# Antibody replacements against ribosomal protein bS16

The target is the bacterial small ribosomal subunit protein bS16: MTVIRLTRMGRNKKPFYRIVVTDSRKRRDSGWIESIGYFNPVVEPKVLKIDEERYNYWLSVGAKPSEKVKKLASK

The starting antibody Fv, numbered sequentially along each chain, is: VH: EVQLVESGGGLVQPGRSLRLSCAASGFTLSNYDMHWARQVPGKGLEWVSGIIYAVRYIEYADSVKGRFAMSRDNAKNSLYLEMNSLRTEDTALYYCAKLTAFFSRGYHYGMDVWGQGTTVTVSS VL: DIQMTQSPSSLSASVGDRVTITCRASQSIVNQLSWYQQKPGKAPKLLINSASNLQSGVPPWFSGSGSGTDFTLTISSLQPEDFATYYCQQLYRLPATFGQGTKVEIK

Predicted complex (target, then binder):
């Protein structure tokens, strides 16, 4: 099953995330299929940058976004 | 032709400041993650700082945090590293480098274009 | 912060030898590991990204493998132009730390 989730890129006290497409059946440390964006929650206003064409493509082929990713993408 | 050219190095005394420049040609630098790395002659590479411009995120190595500041000038397609309160251990060859892609298929992260470097010597 | 440990620090080899360099991360970096070649007086050159993806123009006798914490760069048949220092770097989290390097010398 293909999922779209956040993965931590920043330091412990400075959260910063990649938005990645991954296979939920593979080990977490085996890699992601595609990195499609970033989310910076520690600046105001918070900054989201997502490749919408790639996001919509992955949704169209059955990828499941996490609840956090759904909220971020829906605005 | 994709190219990065560093400049602004030199000999300075401890406690002084320098500003390094990194001029990009053949690509728009604000579309990519940009990094500074340094290398003491005869020693290994050390990551210094990086910027993810699209999301206003900048990070620094602990050894330089609070003393170094990254900035950019989009009109000149240039990246800067302002180095303040310089110490002898900051003596190195400084490189700027471009990460492979931001919005391409994300299988391919690596520093694929490097400049030739600019030398900073901090000595009394 | 994630520490990267390369082994060995240096090695001597002959043309045609199979050379293996390892890189170990202090915590999982998934596959976000790059390998660089650096010759004296030159900037590093990216060889491999994402642990195993050869960059365009890199000779086919280079290969990379691994995921998680343990990674390997293999030179299947060492050529005269491959005597250099090799670095790994993790790009999973910032700071994007380098290994200490492995110098490959002529025997």

All structures and outcomes here reflect how a prediction model sees the interface, and none is a laboratory measurement.

## Around target Y38

The first candidate carries heavy I52F, in CDR-H2, where isoleucine packs against target M9, F16 and Y38. The modelled interface improves, and this design becomes the reference. Phenylalanine keeps the same partners, while light L91 gains contact with target M9 and light L94 with target F16. The larger ring probably fills this hydrophobic patch more completely.

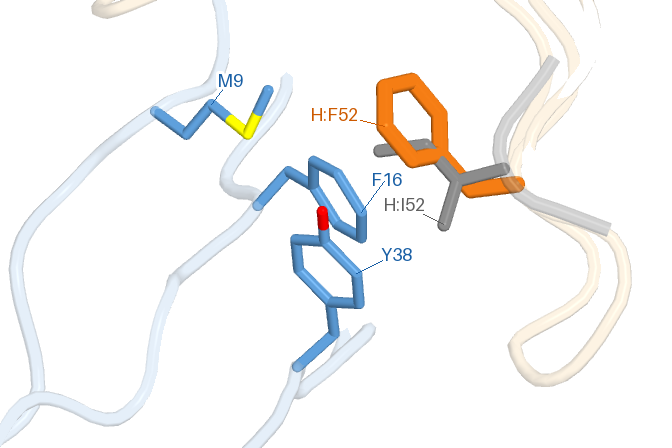
Heavy I52F beside target M9, F16 and Y38, with the old side chain gray, the new one orange and target residues blue. Each close-up shows one of several predicted models, with close polar atoms joined by dashes; the description keeps to bonds found in a majority of the models.

Heavy D33S replaces a CDR-H1 aspartate that hydrogen-bonds to target Y38. The calculation disfavors it. Serine finds no lasting partner, and heavy F52 also loses contact with that tyrosine. Serine may be too short to take over the carboxylate's hydrogen bond.

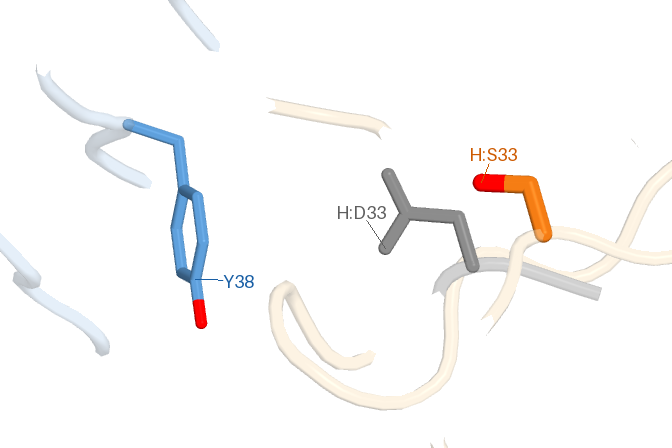
Heavy D33S with target Y38.

## The CDR3 loops and their surroundings

Heavy S104P and light L94P come together. The serine makes a backbone-to-backbone hydrogen bond with target S35; the leucine makes one with target M9 and packs against M9 and F16. The pair is predicted to be severely damaging. Both bonds disappear, the prolines only graze the target, and heavy F52 leaves its hydrophobic patch. Proline lacks an amide hydrogen and constrains the backbone, so either replacement could be responsible.

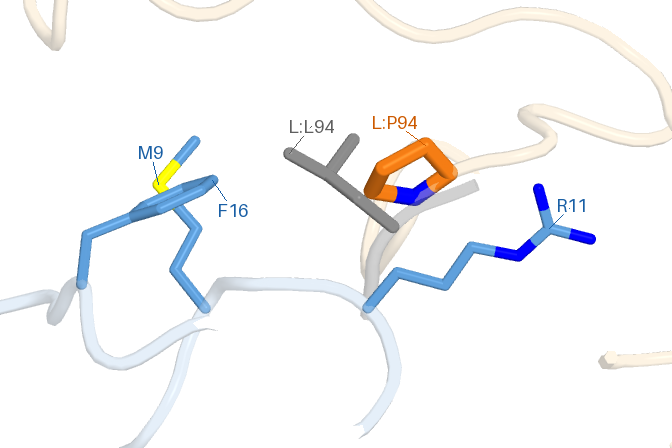
Light L94P with target M9, R11 and F16.

In CDR-H3, heavy R105F replaces an arginine that lies against target E34 and R54, close to the latter's positive charge. This is expected to reduce affinity. Phenylalanine keeps contact with target R54 but loses E34. Perhaps having a positive side chain near the glutamate outweighs the repulsion from the other arginine.

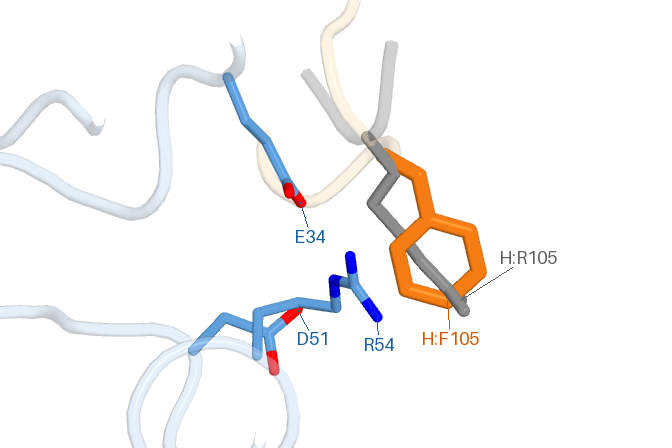
Heavy R105F with target E34, D51 and R54.

The next candidate combines heavy G106E, at a glycine that brushes target I33 and E34, with light P95F, at a proline resting on target R11. The modelled interface deteriorates sharply. The model cannot place the antibody with confidence, so contacts offer no explanation. Glycine and proline often shape loops, and losing either might distort the binding surface.

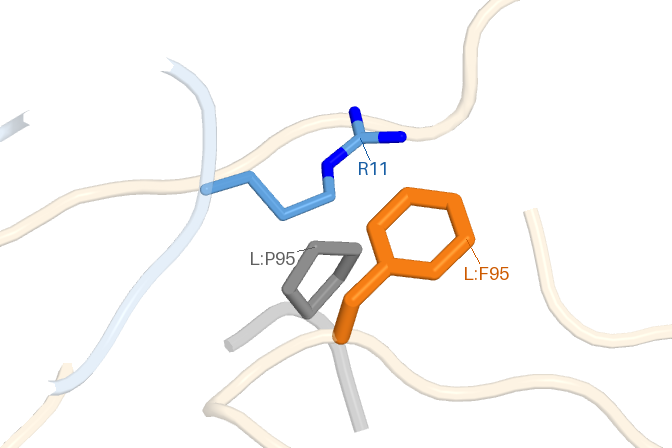
Light P95F with target R11.

Light S28N changes a CDR-L1 residue at the fringe of target D29, while light L94D replaces the leucine on target M9 and F16. The combination is disfavored by the calculation. Asparagine remains peripheral. Aspartate preserves the backbone bond to target M9 but loses the packing, and heavy F52 separates from target M9 and F16. Charge in a nonpolar patch is a plausible cause, though this pair cannot isolate it.

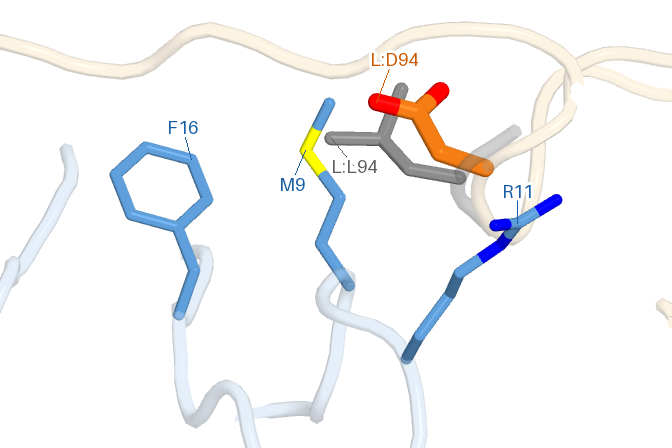
Light L94D with target M9, R11 and F16.

Heavy F103T removes a ring spread across target I36, G37, K49, I50 and D51. Alongside it, light V30H replaces a valine against target D29 and G31. Predicted affinity falls. Histidine hydrogen-bonds to the backbone of target R28 and meets W32, but threonine merely skims target D51, and heavy E59 loses its salt bridges to target R11 and K14. The new contacts apparently do not offset these losses.

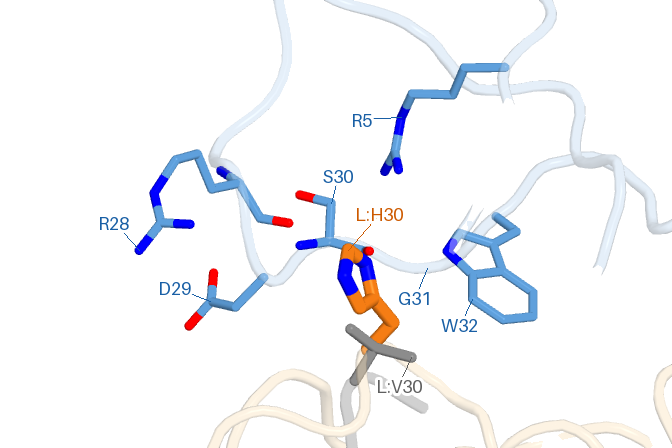
Light V30H with target R28, D29, S30, G31 and W32.

Heavy Y109H alters a tyrosine hydrogen-bonded to target Y38, and light L91K a leucine that packs on target M9 and bonds through its backbone to target R18. Together they are predicted to be damaging. Histidine loses the tyrosine's bond and hardly reaches target S35; lysine keeps only the backbone bond. Both give up side-chain interactions, and a positive charge near target R18 may add a penalty.

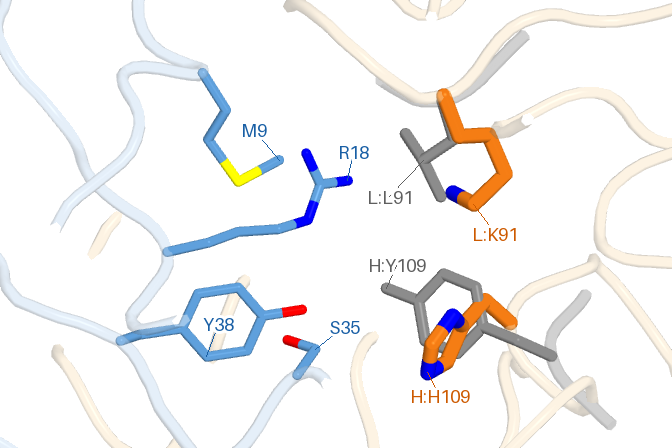
Light L91K and heavy Y109H with target M9, R18, S35 and Y38.

Heavy F52V and heavy F103L shrink the ring on target M9, F16 and Y38 and the ring spanning target I36, G37 and K49 to D51. The modelled interface deteriorates. Valine no longer reaches target M9, and leucine retains only a glancing contact with target K49. Both remain hydrophobic, suggesting that size or shape matters at one or both sites.

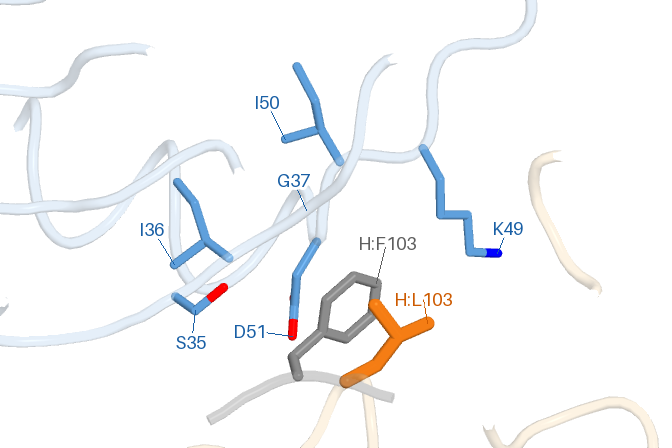
Heavy F103L with target I36, G37, K49, I50 and D51.

## Where CDR-H2 meets target F16 and N40

Heavy Y57R replaces a tyrosine nestled against target K14, F16, N40 and V42. The calculation strongly disfavors it. Arginine hydrogen-bonds to target N40 and the backbone of K14 and P15, but loses V42 and brings positive charge close to K14. Heavy R56 and I58 also lose their backbone bonds to the target. Repulsion and poorer packing probably outweigh the new bonds.

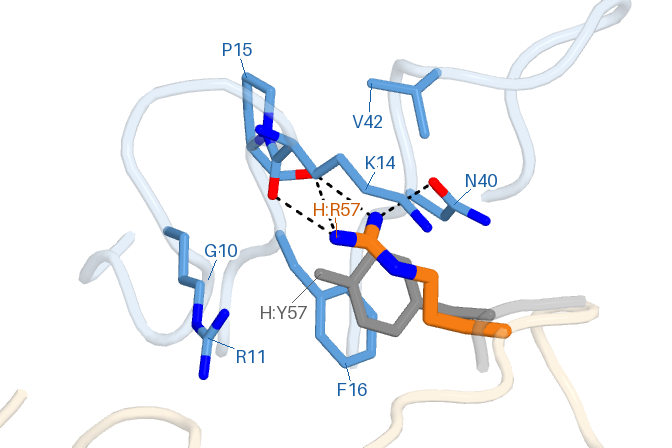
Heavy Y57R with target K14, P15, F16, N40 and V42.

Heavy V55W enlarges a residue that packs among target F16, Y38, V47 and K49 and bonds through its backbone to target N40. It is expected to reduce affinity greatly. Tryptophan holds no consistent contact, and heavy A54 and Y57 lose contacts too. The space that accommodates valine is probably too tight for an indole ring.

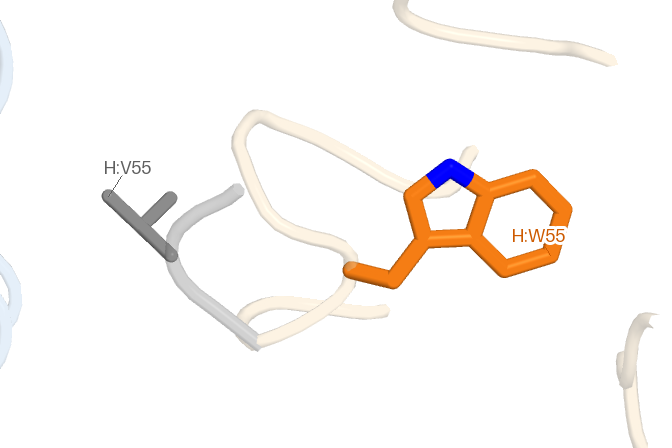
Heavy V55W, with the old binder laid onto the new pose and no target residue close enough to draw.

## Near target M9 and W32

Light Q32D changes a glutamine lying on target W32, and light L94F enlarges the leucine on target M9 and F16. The pair is predicted to be damaging. Aspartate trades its packing for a salt bridge with target R18, while phenylalanine keeps the leucine's contacts and adds target R11. Heavy F103 and R105 lose touch with target G37 and E34, respectively, but the contacts do not clearly explain the result.

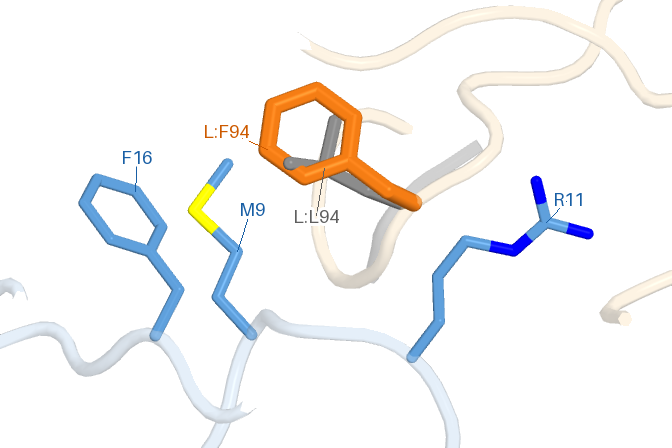
Light L94F with target M9, R11 and F16.

Heavy I58L changes a residue whose backbone bonds to target K14. With it comes light R93I, at an arginine that hydrogen-bonds to the backbone of target R8 and packs on M9. The calculation favors this candidate, which becomes the reference. Leucine preserves the backbone bond, isoleucine only brushes target R8, M9 and G10, and heavy D33 gains packing on target Y38. Removing positive charge beside a basic stretch may help, but neither replacement is tested alone.

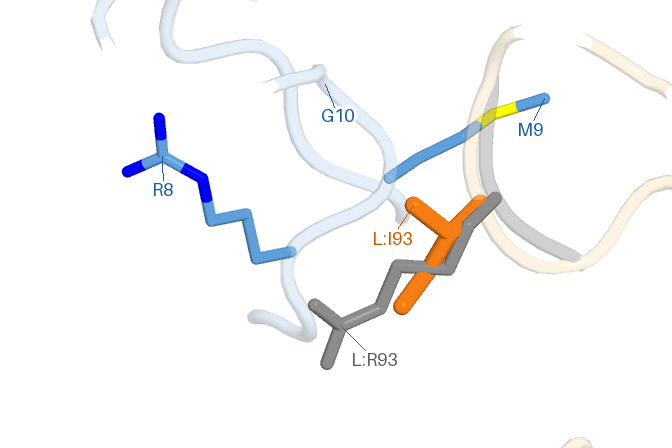
Light R93I with target R8, M9 and G10.

Heavy F52L revisits the ring on target M9, F16 and Y38, paired with heavy Y107Q at a tyrosine just grazing target E34. Affinity is expected to drop. Glutamine gains a hydrogen bond to the backbone of target W32, but leucine loses target Y38, and heavy Y57 slips off target N40 and V42. This is consistent with the patch preferring an aromatic ring, although the glutamine may contribute.

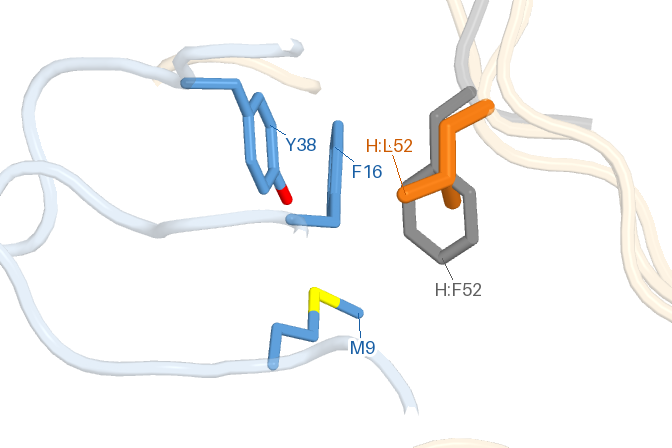
Heavy F52L with target M9, F16 and Y38.

## CDR-L1 and the heavy-chain contacts

Heavy F52V returns at that same hydrophobic patch, now with light N31Y, whose asparagine lightly contacts target D29, S30 and G31. The modelled interface deteriorates markedly. Valine again misses target M9, tyrosine finds no stable partner, and heavy D33 loses its hold on target Y38. Underfilling the patch and adding bulk in CDR-L1 could both play a part.

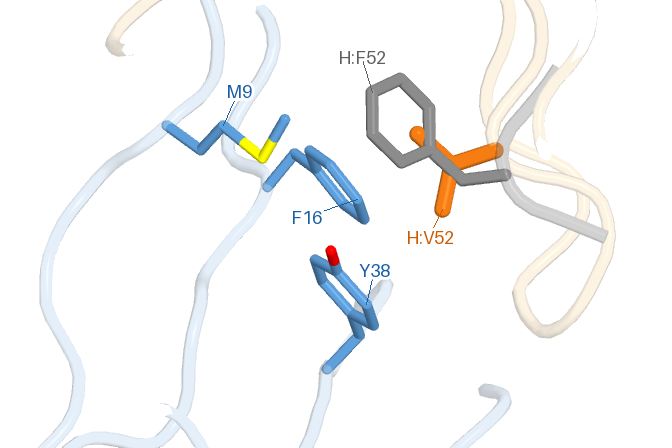
Heavy F52V with target M9, F16 and Y38.

Heavy Y109V replaces a tyrosine that, in this reference, packs on target R18, W32 and S35 and hydrogen-bonds to S35. Light S28Y replaces a serine bonded to target D29. The combination is predicted to be highly damaging. The new tyrosine packs on target R28 and bonds to the backbone of R28 and D29, while valine scarcely reaches target R18. Losing the heavy-chain ring and hydroxyl is a likely cost, though the effects cannot be separated.

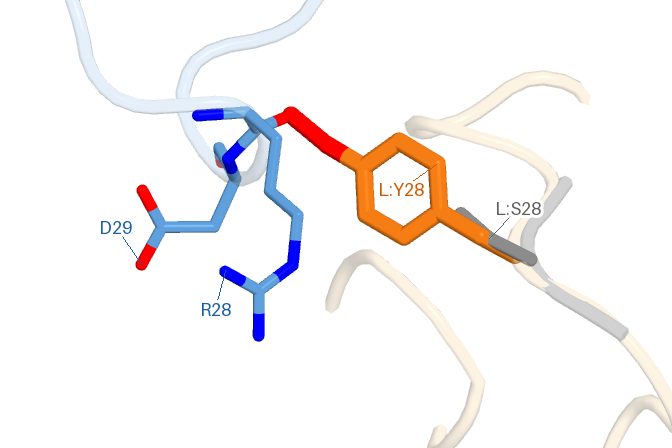
Light S28Y with target R28 and D29.

## The heavy-chain rim

Heavy Y53Q changes a tyrosine with no persistent target contact, and heavy A54N an alanine against target K49. The pair is predicted to be advantageous and joins the reference. Glutamine now packs on target Y38, asparagine gives up target K49 and skims V47, and heavy Y57 gains a hydrogen bond to the backbone of target K14. The flexible glutamine may fit beside target Y38 more readily, but the credit belongs to the pair.

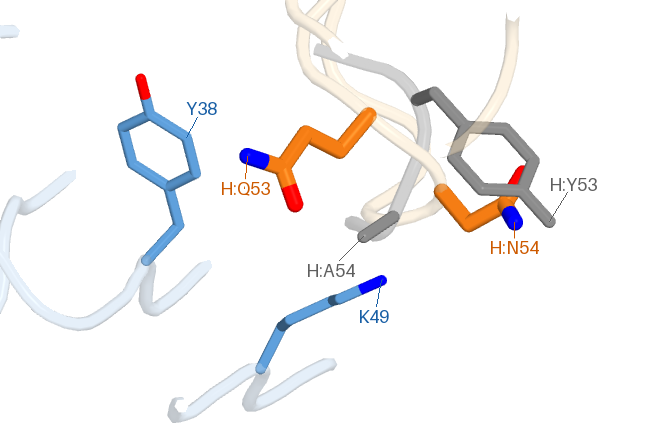
Heavy A54N and heavy Y53Q with target Y38 and K49.

Heavy Y32H changes a CDR-H1 tyrosine that makes no regular contact with the target. It is predicted to be tolerated, with essentially no change, and is not carried forward. Histidine likewise stays clear of the target, which probably explains the indifference.

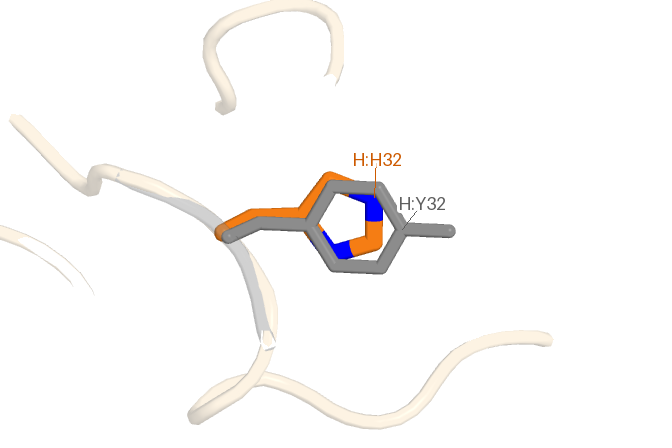
Heavy Y32H, with no target residue close enough to draw.

## What bS16 wants from a binder

The best design carries heavy I52F, Y53Q, A54N and I58L with light R93I. Its interface is confidently modelled, and the calculation favors it far above the start.

Its sequence is: VH: EVQLVESGGGLVQPGRSLRLSCAASGFTLSNYDMHWARQVPGKGLEWVSGIFQNVRYLEYADSVKGRFAMSRDNAKNSLYLEMNSLRTEDTALYYCAKLTAFFSRGYHYGMDVWGQGTTVTVSS VL: DIQMTQSPSSLSASVGDRVTITCRASQSIVNQLSWYQQKPGKAPKLLINSASNLQSGVPPWFSGSGSGTDFTLTISSLQPEDFATYYCQQLYILPATFGQGTKVEIK

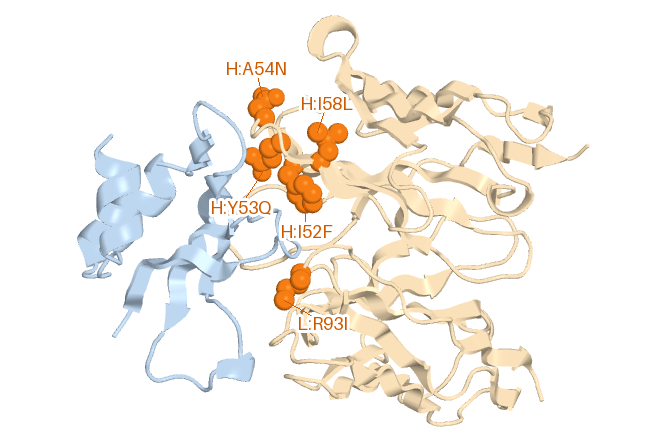
The final complex, with the target pale blue, the binder pale orange and side chains that differ from the start as orange spheres.

The predictions favor a hydrophobic core over target M9, F16 and Y38, with phenylalanine at heavy 52, compact valine at heavy 55 and tyrosine at heavy 57. Heavy D33 supplies a hydrogen bond to target Y38. Leucine at light 94 combines packing with a backbone bond to target M9, and candidates replacing it are all disfavored, although each carries another change.

Around this core, the modelled design meets target R11 and K14 with acidic side chains at heavy 59, heavy 62 and light 1. Paired replacements support glutamine and asparagine at heavy 53 and 54, and leucine at heavy 58 with uncharged isoleucine at light 93. The predictions also favor keeping heavy R105 and, less certainly, the rings of heavy F103 and Y109, though these are not steady contacts in the final model.

They disfavor great bulk at heavy 55, positive charge beside target K14, and, on paired evidence, prolines where the backbone bonds to the target. A new hydrogen bond or salt bridge is no guarantee of better predicted affinity when existing packing is lost.